# Minibinder mutations against a Streptomyces TusA family sulfurtransferase

Target, a sulfurtransferase TusA family protein from Streptomyces: MCAASPAASSDATAPDDSVRAVVDAGGEPWSRILVLLERRRCELPLGSVLELHSANPQVRSSVREWCRLTGSTLLAEEETGDVSAYRIKLPPPPVHGTPTPFPVPKPESP

Starting binder and first template: SRELIERFRRYVREAKSSSEYDRYWNQIVRDLRRERRRYGDDSPSVKELSRIAYRFQMRMARHVEREIEREEGGAEAEAQ

All structures and binding changes here are computed predictions, not laboratory measurements.

## Arg51Glu and Ala61Met

Mutating the binder at these two helix 3 positions is predicted to be harmless. Residue 51 has no steady target contact with either charge. Ala61 rests on target Leu34, and the longer methionine also reaches Val35 and Glu38, with no evident benefit. The template is unchanged.

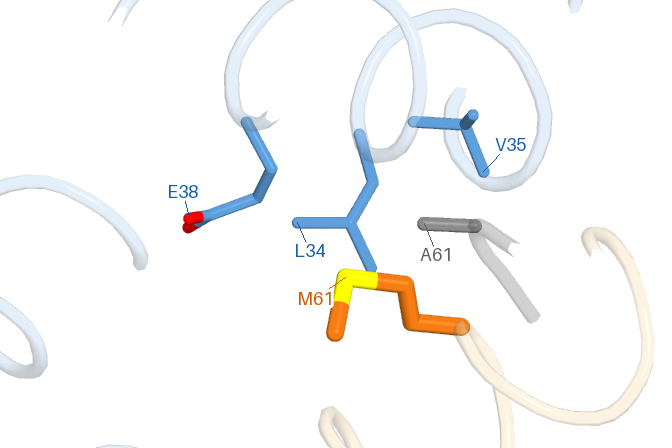
Ala61Met beside target Leu34, Val35 and Glu38, with the old side chain gray, the new one orange and target residues blue. In every panel, a dashed line is a polar contact in that particular model; the description keeps to bonds found in a majority of the models.

## Ser50Trp and Ile68Val

This helix 3 pair is predicted to be very harmful. Tryptophan packs against target Leu69, which Ser50 only grazes. Ile68 lies against target Arg32 and Val35, whereas the shorter valine just brushes Arg32 and Arg39. The binder shifts, and its loop residue Asp41 loses a salt bridge to target Arg68. Added bulk at 50 or lost packing at 68 could be responsible, and neither mutation is kept.

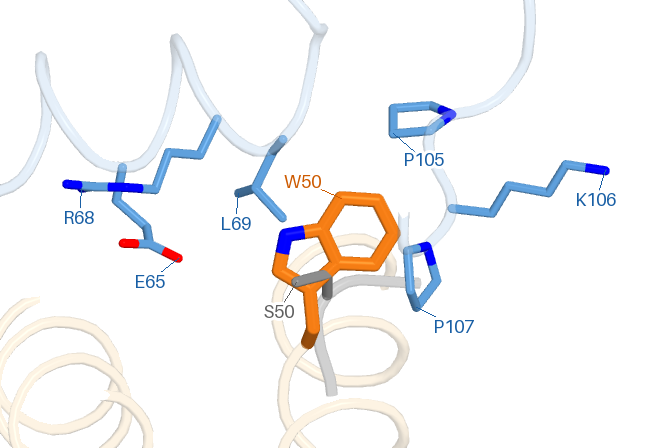
Ser50Trp with target Glu65, Arg68 and Leu69 and the Pro105 to Pro107 stretch.

## Ala53Tyr

The prediction for Ala53Tyr is strongly harmful, and the mutant is dropped. In the template, the small methyl group of Ala53 on helix 3 sits against target Leu69. The mutant has no reliable pose, so its contacts are unknown, but a tyrosine ring probably needs more room than this spot offers.

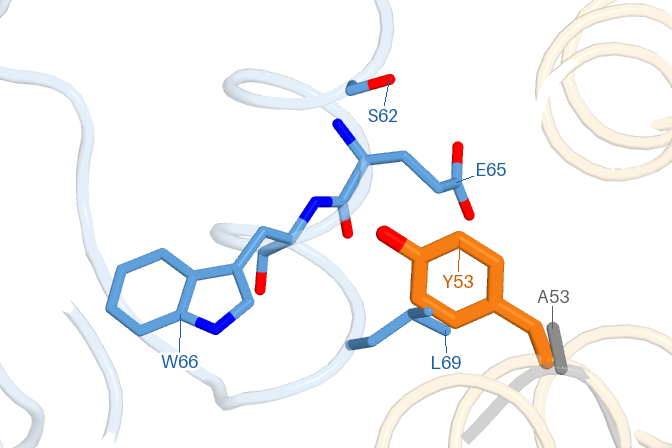
Ala53Tyr laid onto the template's pose, near target Ser62, Glu65, Trp66 and Leu69.

## Arg36Asp and Glu48Phe

Together these are predicted to be harmful. Arg36, on helix 2, forms a salt bridge with target Glu65 and packs on target Arg68 despite their like charges. Aspartate holds neither contact, while residue 48 on helix 3 has no steady contact before or after. An acid near Glu65 is a plausible cause, though Glu48Phe may contribute. The template stays.

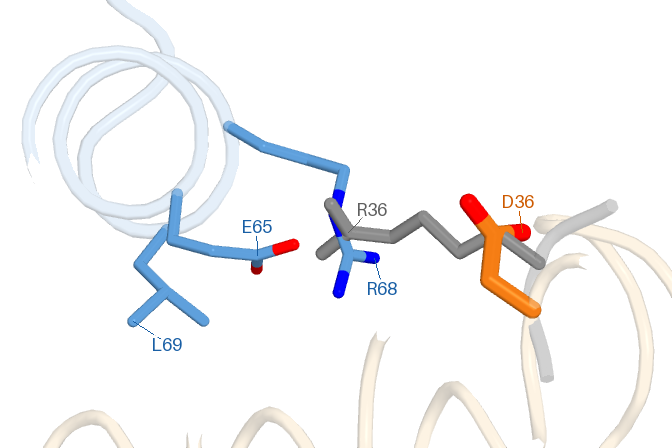
Arg36Asp near target Glu65, Arg68 and Leu69.

## Arg33Phe

Arg33Phe is predicted to be neutral and is not adopted. This helix 2 arginine only skims target Ser61, and phenylalanine only skims target Arg64. The position seems too peripheral here for charge or aromatic character to matter much.

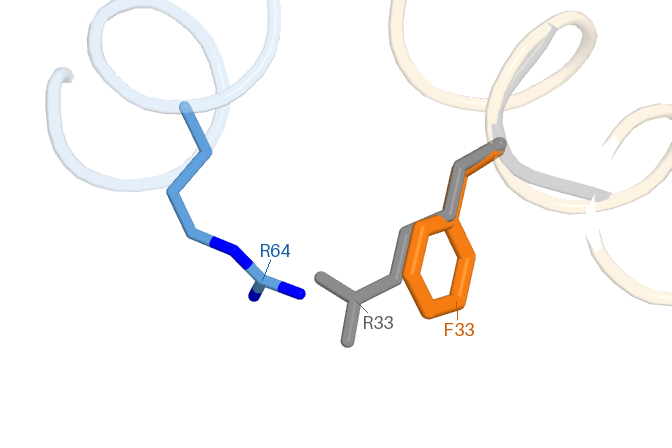
Arg33Phe near target Arg64, with the old binder laid onto the new pose.

## Arg36Gln and Met58Leu

The double mutant comes out as harmless in the prediction, leaving the template in place. Gln36 replaces the salt bridge to target Glu65 with a hydrogen bond, which suggests that a neutral donor can serve. On helix 3, Leu58 gives up methionine's faint contact with target Glu38. Binder Trp25 also stops packing on Glu65, at no apparent overall cost.

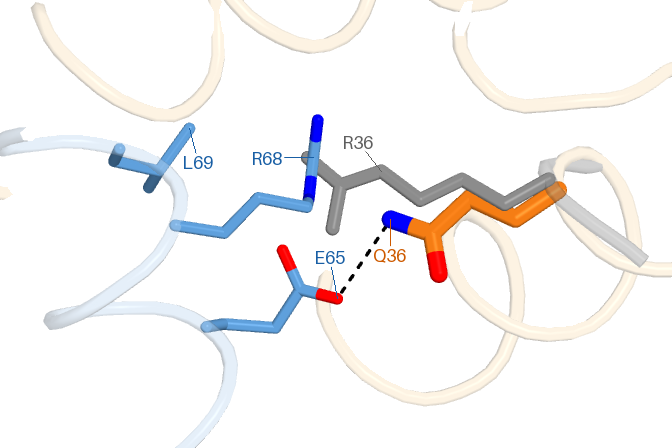
Arg36Gln with target Glu65, Arg68 and Leu69.

## Leu32Tyr

Tyrosine at this helix 2 position is predicted to be very harmful, so leucine stays. Both side chains pack on target Glu65. Binder Trp25 loses its own Glu65 contact, but the previous mutant tolerates that loss, so the contacts do not explain the result. The larger ring may fit poorly here.

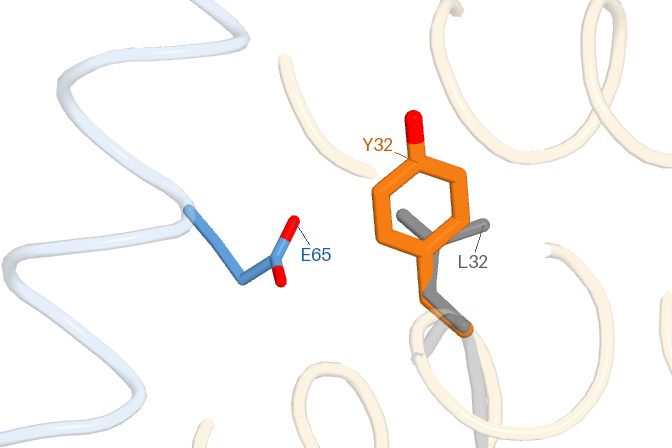
Leu32Tyr beside target Glu65, with the old binder laid onto the new pose.

## Met60Phe

Met60Phe is predicted to be helpful and enters the template. On helix 3, phenylalanine packs against the same target residues as methionine, Ser31 and Leu34. The gain comes even though binder Asp22 loses its hydrogen bond to Ser31 and binder Val64 stops packing on target Arg32. A rigid, flat ring may cover this patch better than a flexible chain.

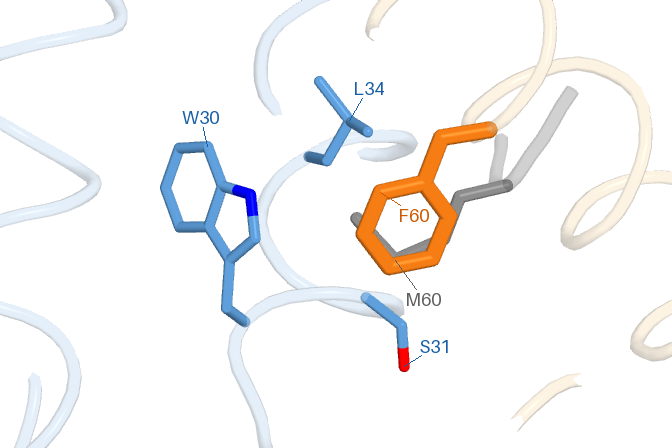
Met60Phe with target Trp30, Ser31 and Leu34.

## Ala61Asp and Glu71Leu

A very harmful effect is predicted for these helix 3 mutations, and both are discarded. Where alanine packs on target Leu34, aspartate makes only glancing contact with Leu34 and Trp66. Residue 71 hardly reaches target Arg32 as either glutamate or leucine. A charge on a hydrophobic patch is the likelier problem, but the pair does not isolate it.

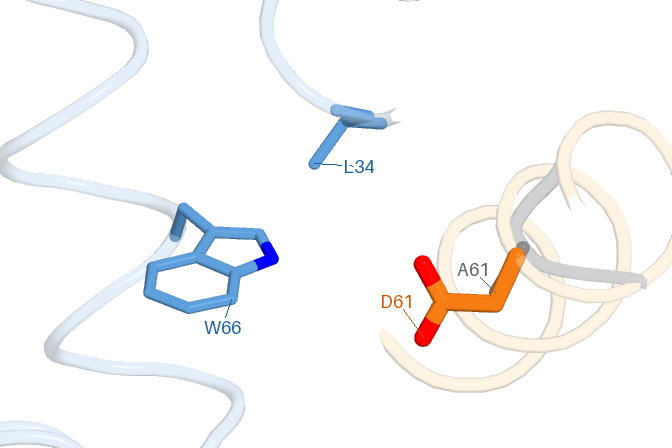
Ala61Asp near target Leu34 and Trp66, with the old binder laid onto the new pose.

## Ala61Ser

Serine at 61 is predicted to be harmless. It is small and uncharged, and it preserves alanine's packing on target Leu34. The site therefore appears to accept some polarity, although the template retains alanine.

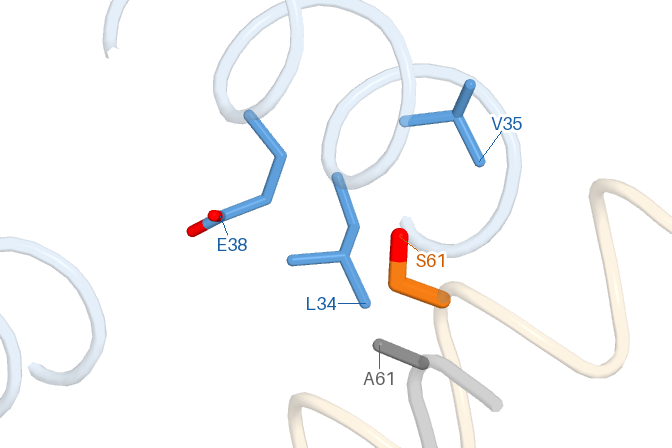
Ala61Ser with target Leu34, Val35 and Glu38.

## Met58Phe

This mutation is predicted to make little difference and is not carried forward. Met58 has no steady target contact in the current template, and phenylalanine only brushes Pro103 near the target's C-terminus. The ring seems to find little to pack against.

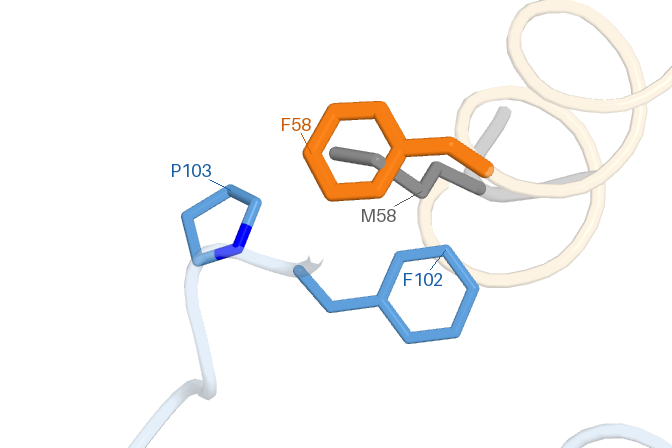
Met58Phe near target Phe102 and Pro103.

## Lys47Gln and Gln57Met

These two helix 3 mutations are predicted to be helpful, and the mutant becomes the template. Residue 47 makes no steady target contact in either form. Gln57 lies against target Leu34 and Trp66, and methionine keeps both while adding Leu69. Replacing a polar amide among three hydrophobic residues probably explains the gain, though Gln57Met is not tested alone.

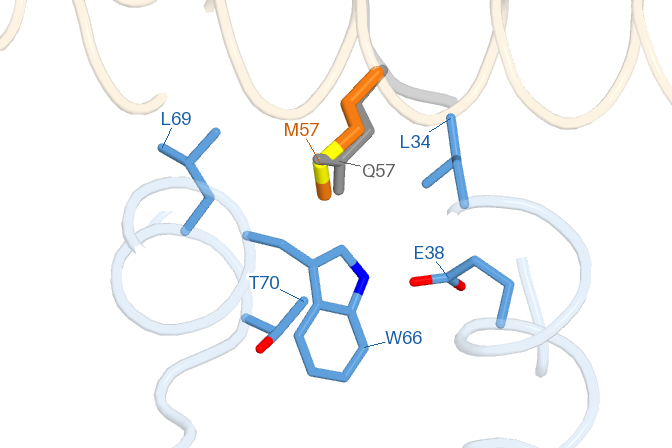
Gln57Met among target Leu34, Glu38, Trp66, Leu69 and Thr70, with the old binder laid onto the new pose.

## Arg51Lys and Ile68Met

The predicted effect of this pair is neutral. Lys51, like arginine, has no steady contact with the target. Ile68 now packs only on target Arg32, and methionine adds Val35. As with Ala61Met, a longer reach brings no evident gain, and the template stands.

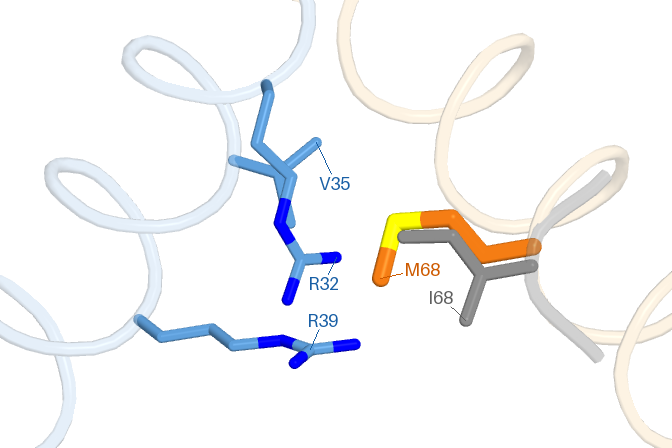
Ile68Met with target Arg32, Val35 and Arg39.

## Arg36Tyr

Arg36Tyr is predicted to be harmless and is not kept. Tyrosine gives up the salt bridge to target Glu65 but still packs on target Arg68, without arginine's like charge. Arg68 also gains packing from binder Leu32 and a hydrogen bond from binder Ser50. These changes may offset the lost bridge.

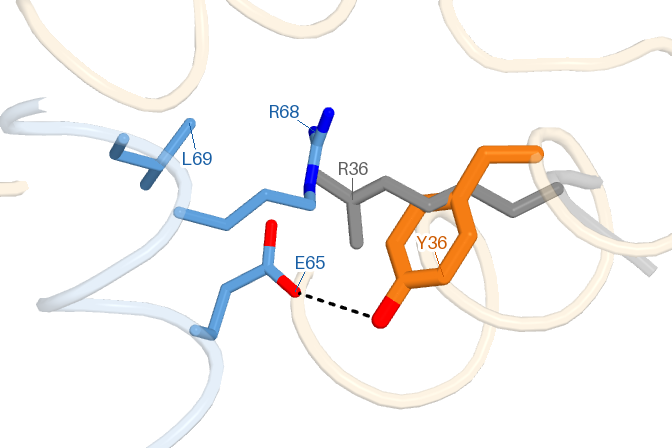
Arg36Tyr with target Glu65, Arg68 and Leu69.

## Asp22Glu

Lengthening this helix 2 acid is predicted to be inconsequential, so aspartate remains. In the current template Asp22 only grazes target Ser31, and glutamate does the same. The extra methylene does not restore the starting binder's hydrogen bond.

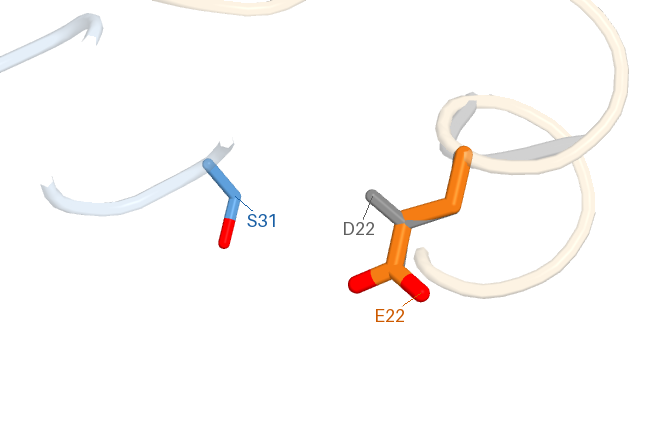
Asp22Glu near target Ser31.

## Arg36Gln

On its own, Arg36Gln is predicted to be harmless. Glutamine hydrogen-bonds to target Glu65 and packs on target Arg68, which again gains a hydrogen bond from binder Ser50. This supports the idea that position 36 needs no positive charge. The template keeps arginine.

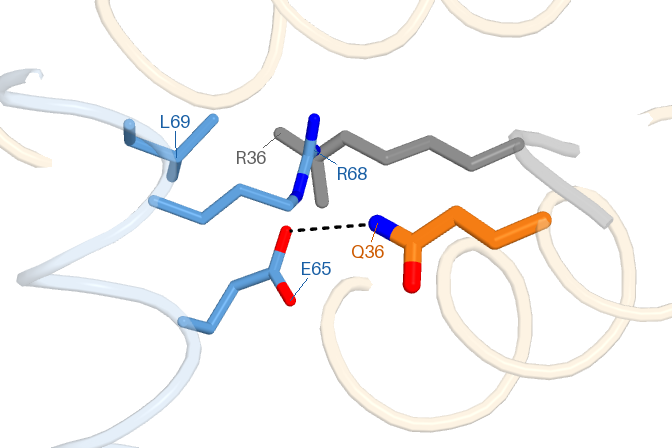
Arg36Gln beside target Glu65, Arg68 and Leu69.

## Final design

The best design is the last template, carrying Lys47Gln, Gln57Met and Met60Phe. It is predicted to bind far better than the starting binder, and its interface is modelled with confidence.

Final binder: SRELIERFRRYVREAKSSSEYDRYWNQIVRDLRRERRRYGDDSPSVQELSRIAYRFMMRFARHVEREIEREEGGAEAEAQ

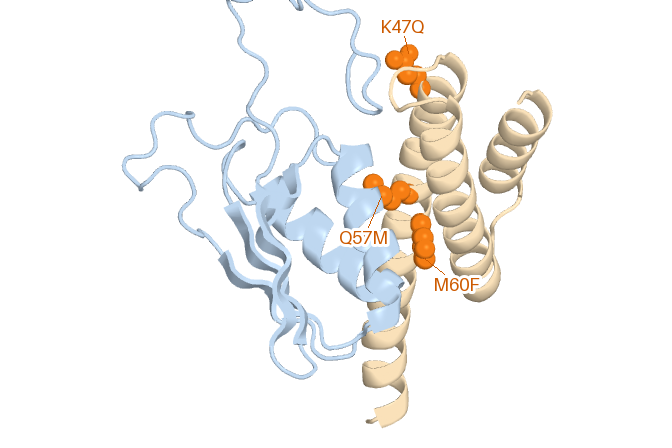
The final complex, with the target pale blue, the binder pale orange and the side chains that differ from the start as orange spheres.

## What the target wants

The predictions favor hydrophobic packing on the target's helical patch around Leu34, Trp66 and Leu69. Binder helix 3 supplies it through an aromatic ring at 60, a nonpolar chain such as methionine at 57 and a small residue at 53. Position 61 accepts alanine, serine or methionine. Further along, binder Val64 and Glu65 cover target Val35, and isoleucine or methionine at 68 meets target Arg32.

On helix 2, Trp25 packs on target Trp30, Ser62, Glu65 and Leu69 and hydrogen-bonds to Ser62, while Val29 and Leu32 lie against target Glu65. Position 36 works as arginine, glutamine or tyrosine, each able to pack on target Arg68. The final model also links binder Asp41 to target Arg68 and binder Glu65 to target Arg39 by salt bridges, and binder Arg33 to target Ser61 and binder Tyr54 to target Arg41 by hydrogen bonds. Of these four binder residues only Arg33 is tested, and it appears replaceable. Like Asp41, Tyr54 and Glu65, the roles of Trp25, Val29 and Val64 rest on modelled contacts alone.

The predictions argue most clearly against tyrosine at 32 or 53. They also disfavor aspartate at 36 or 61, tryptophan at 50 and valine at 68, although each appears only alongside another mutation. The substitutions tried at 22, 51 and 58 offer no predicted gain.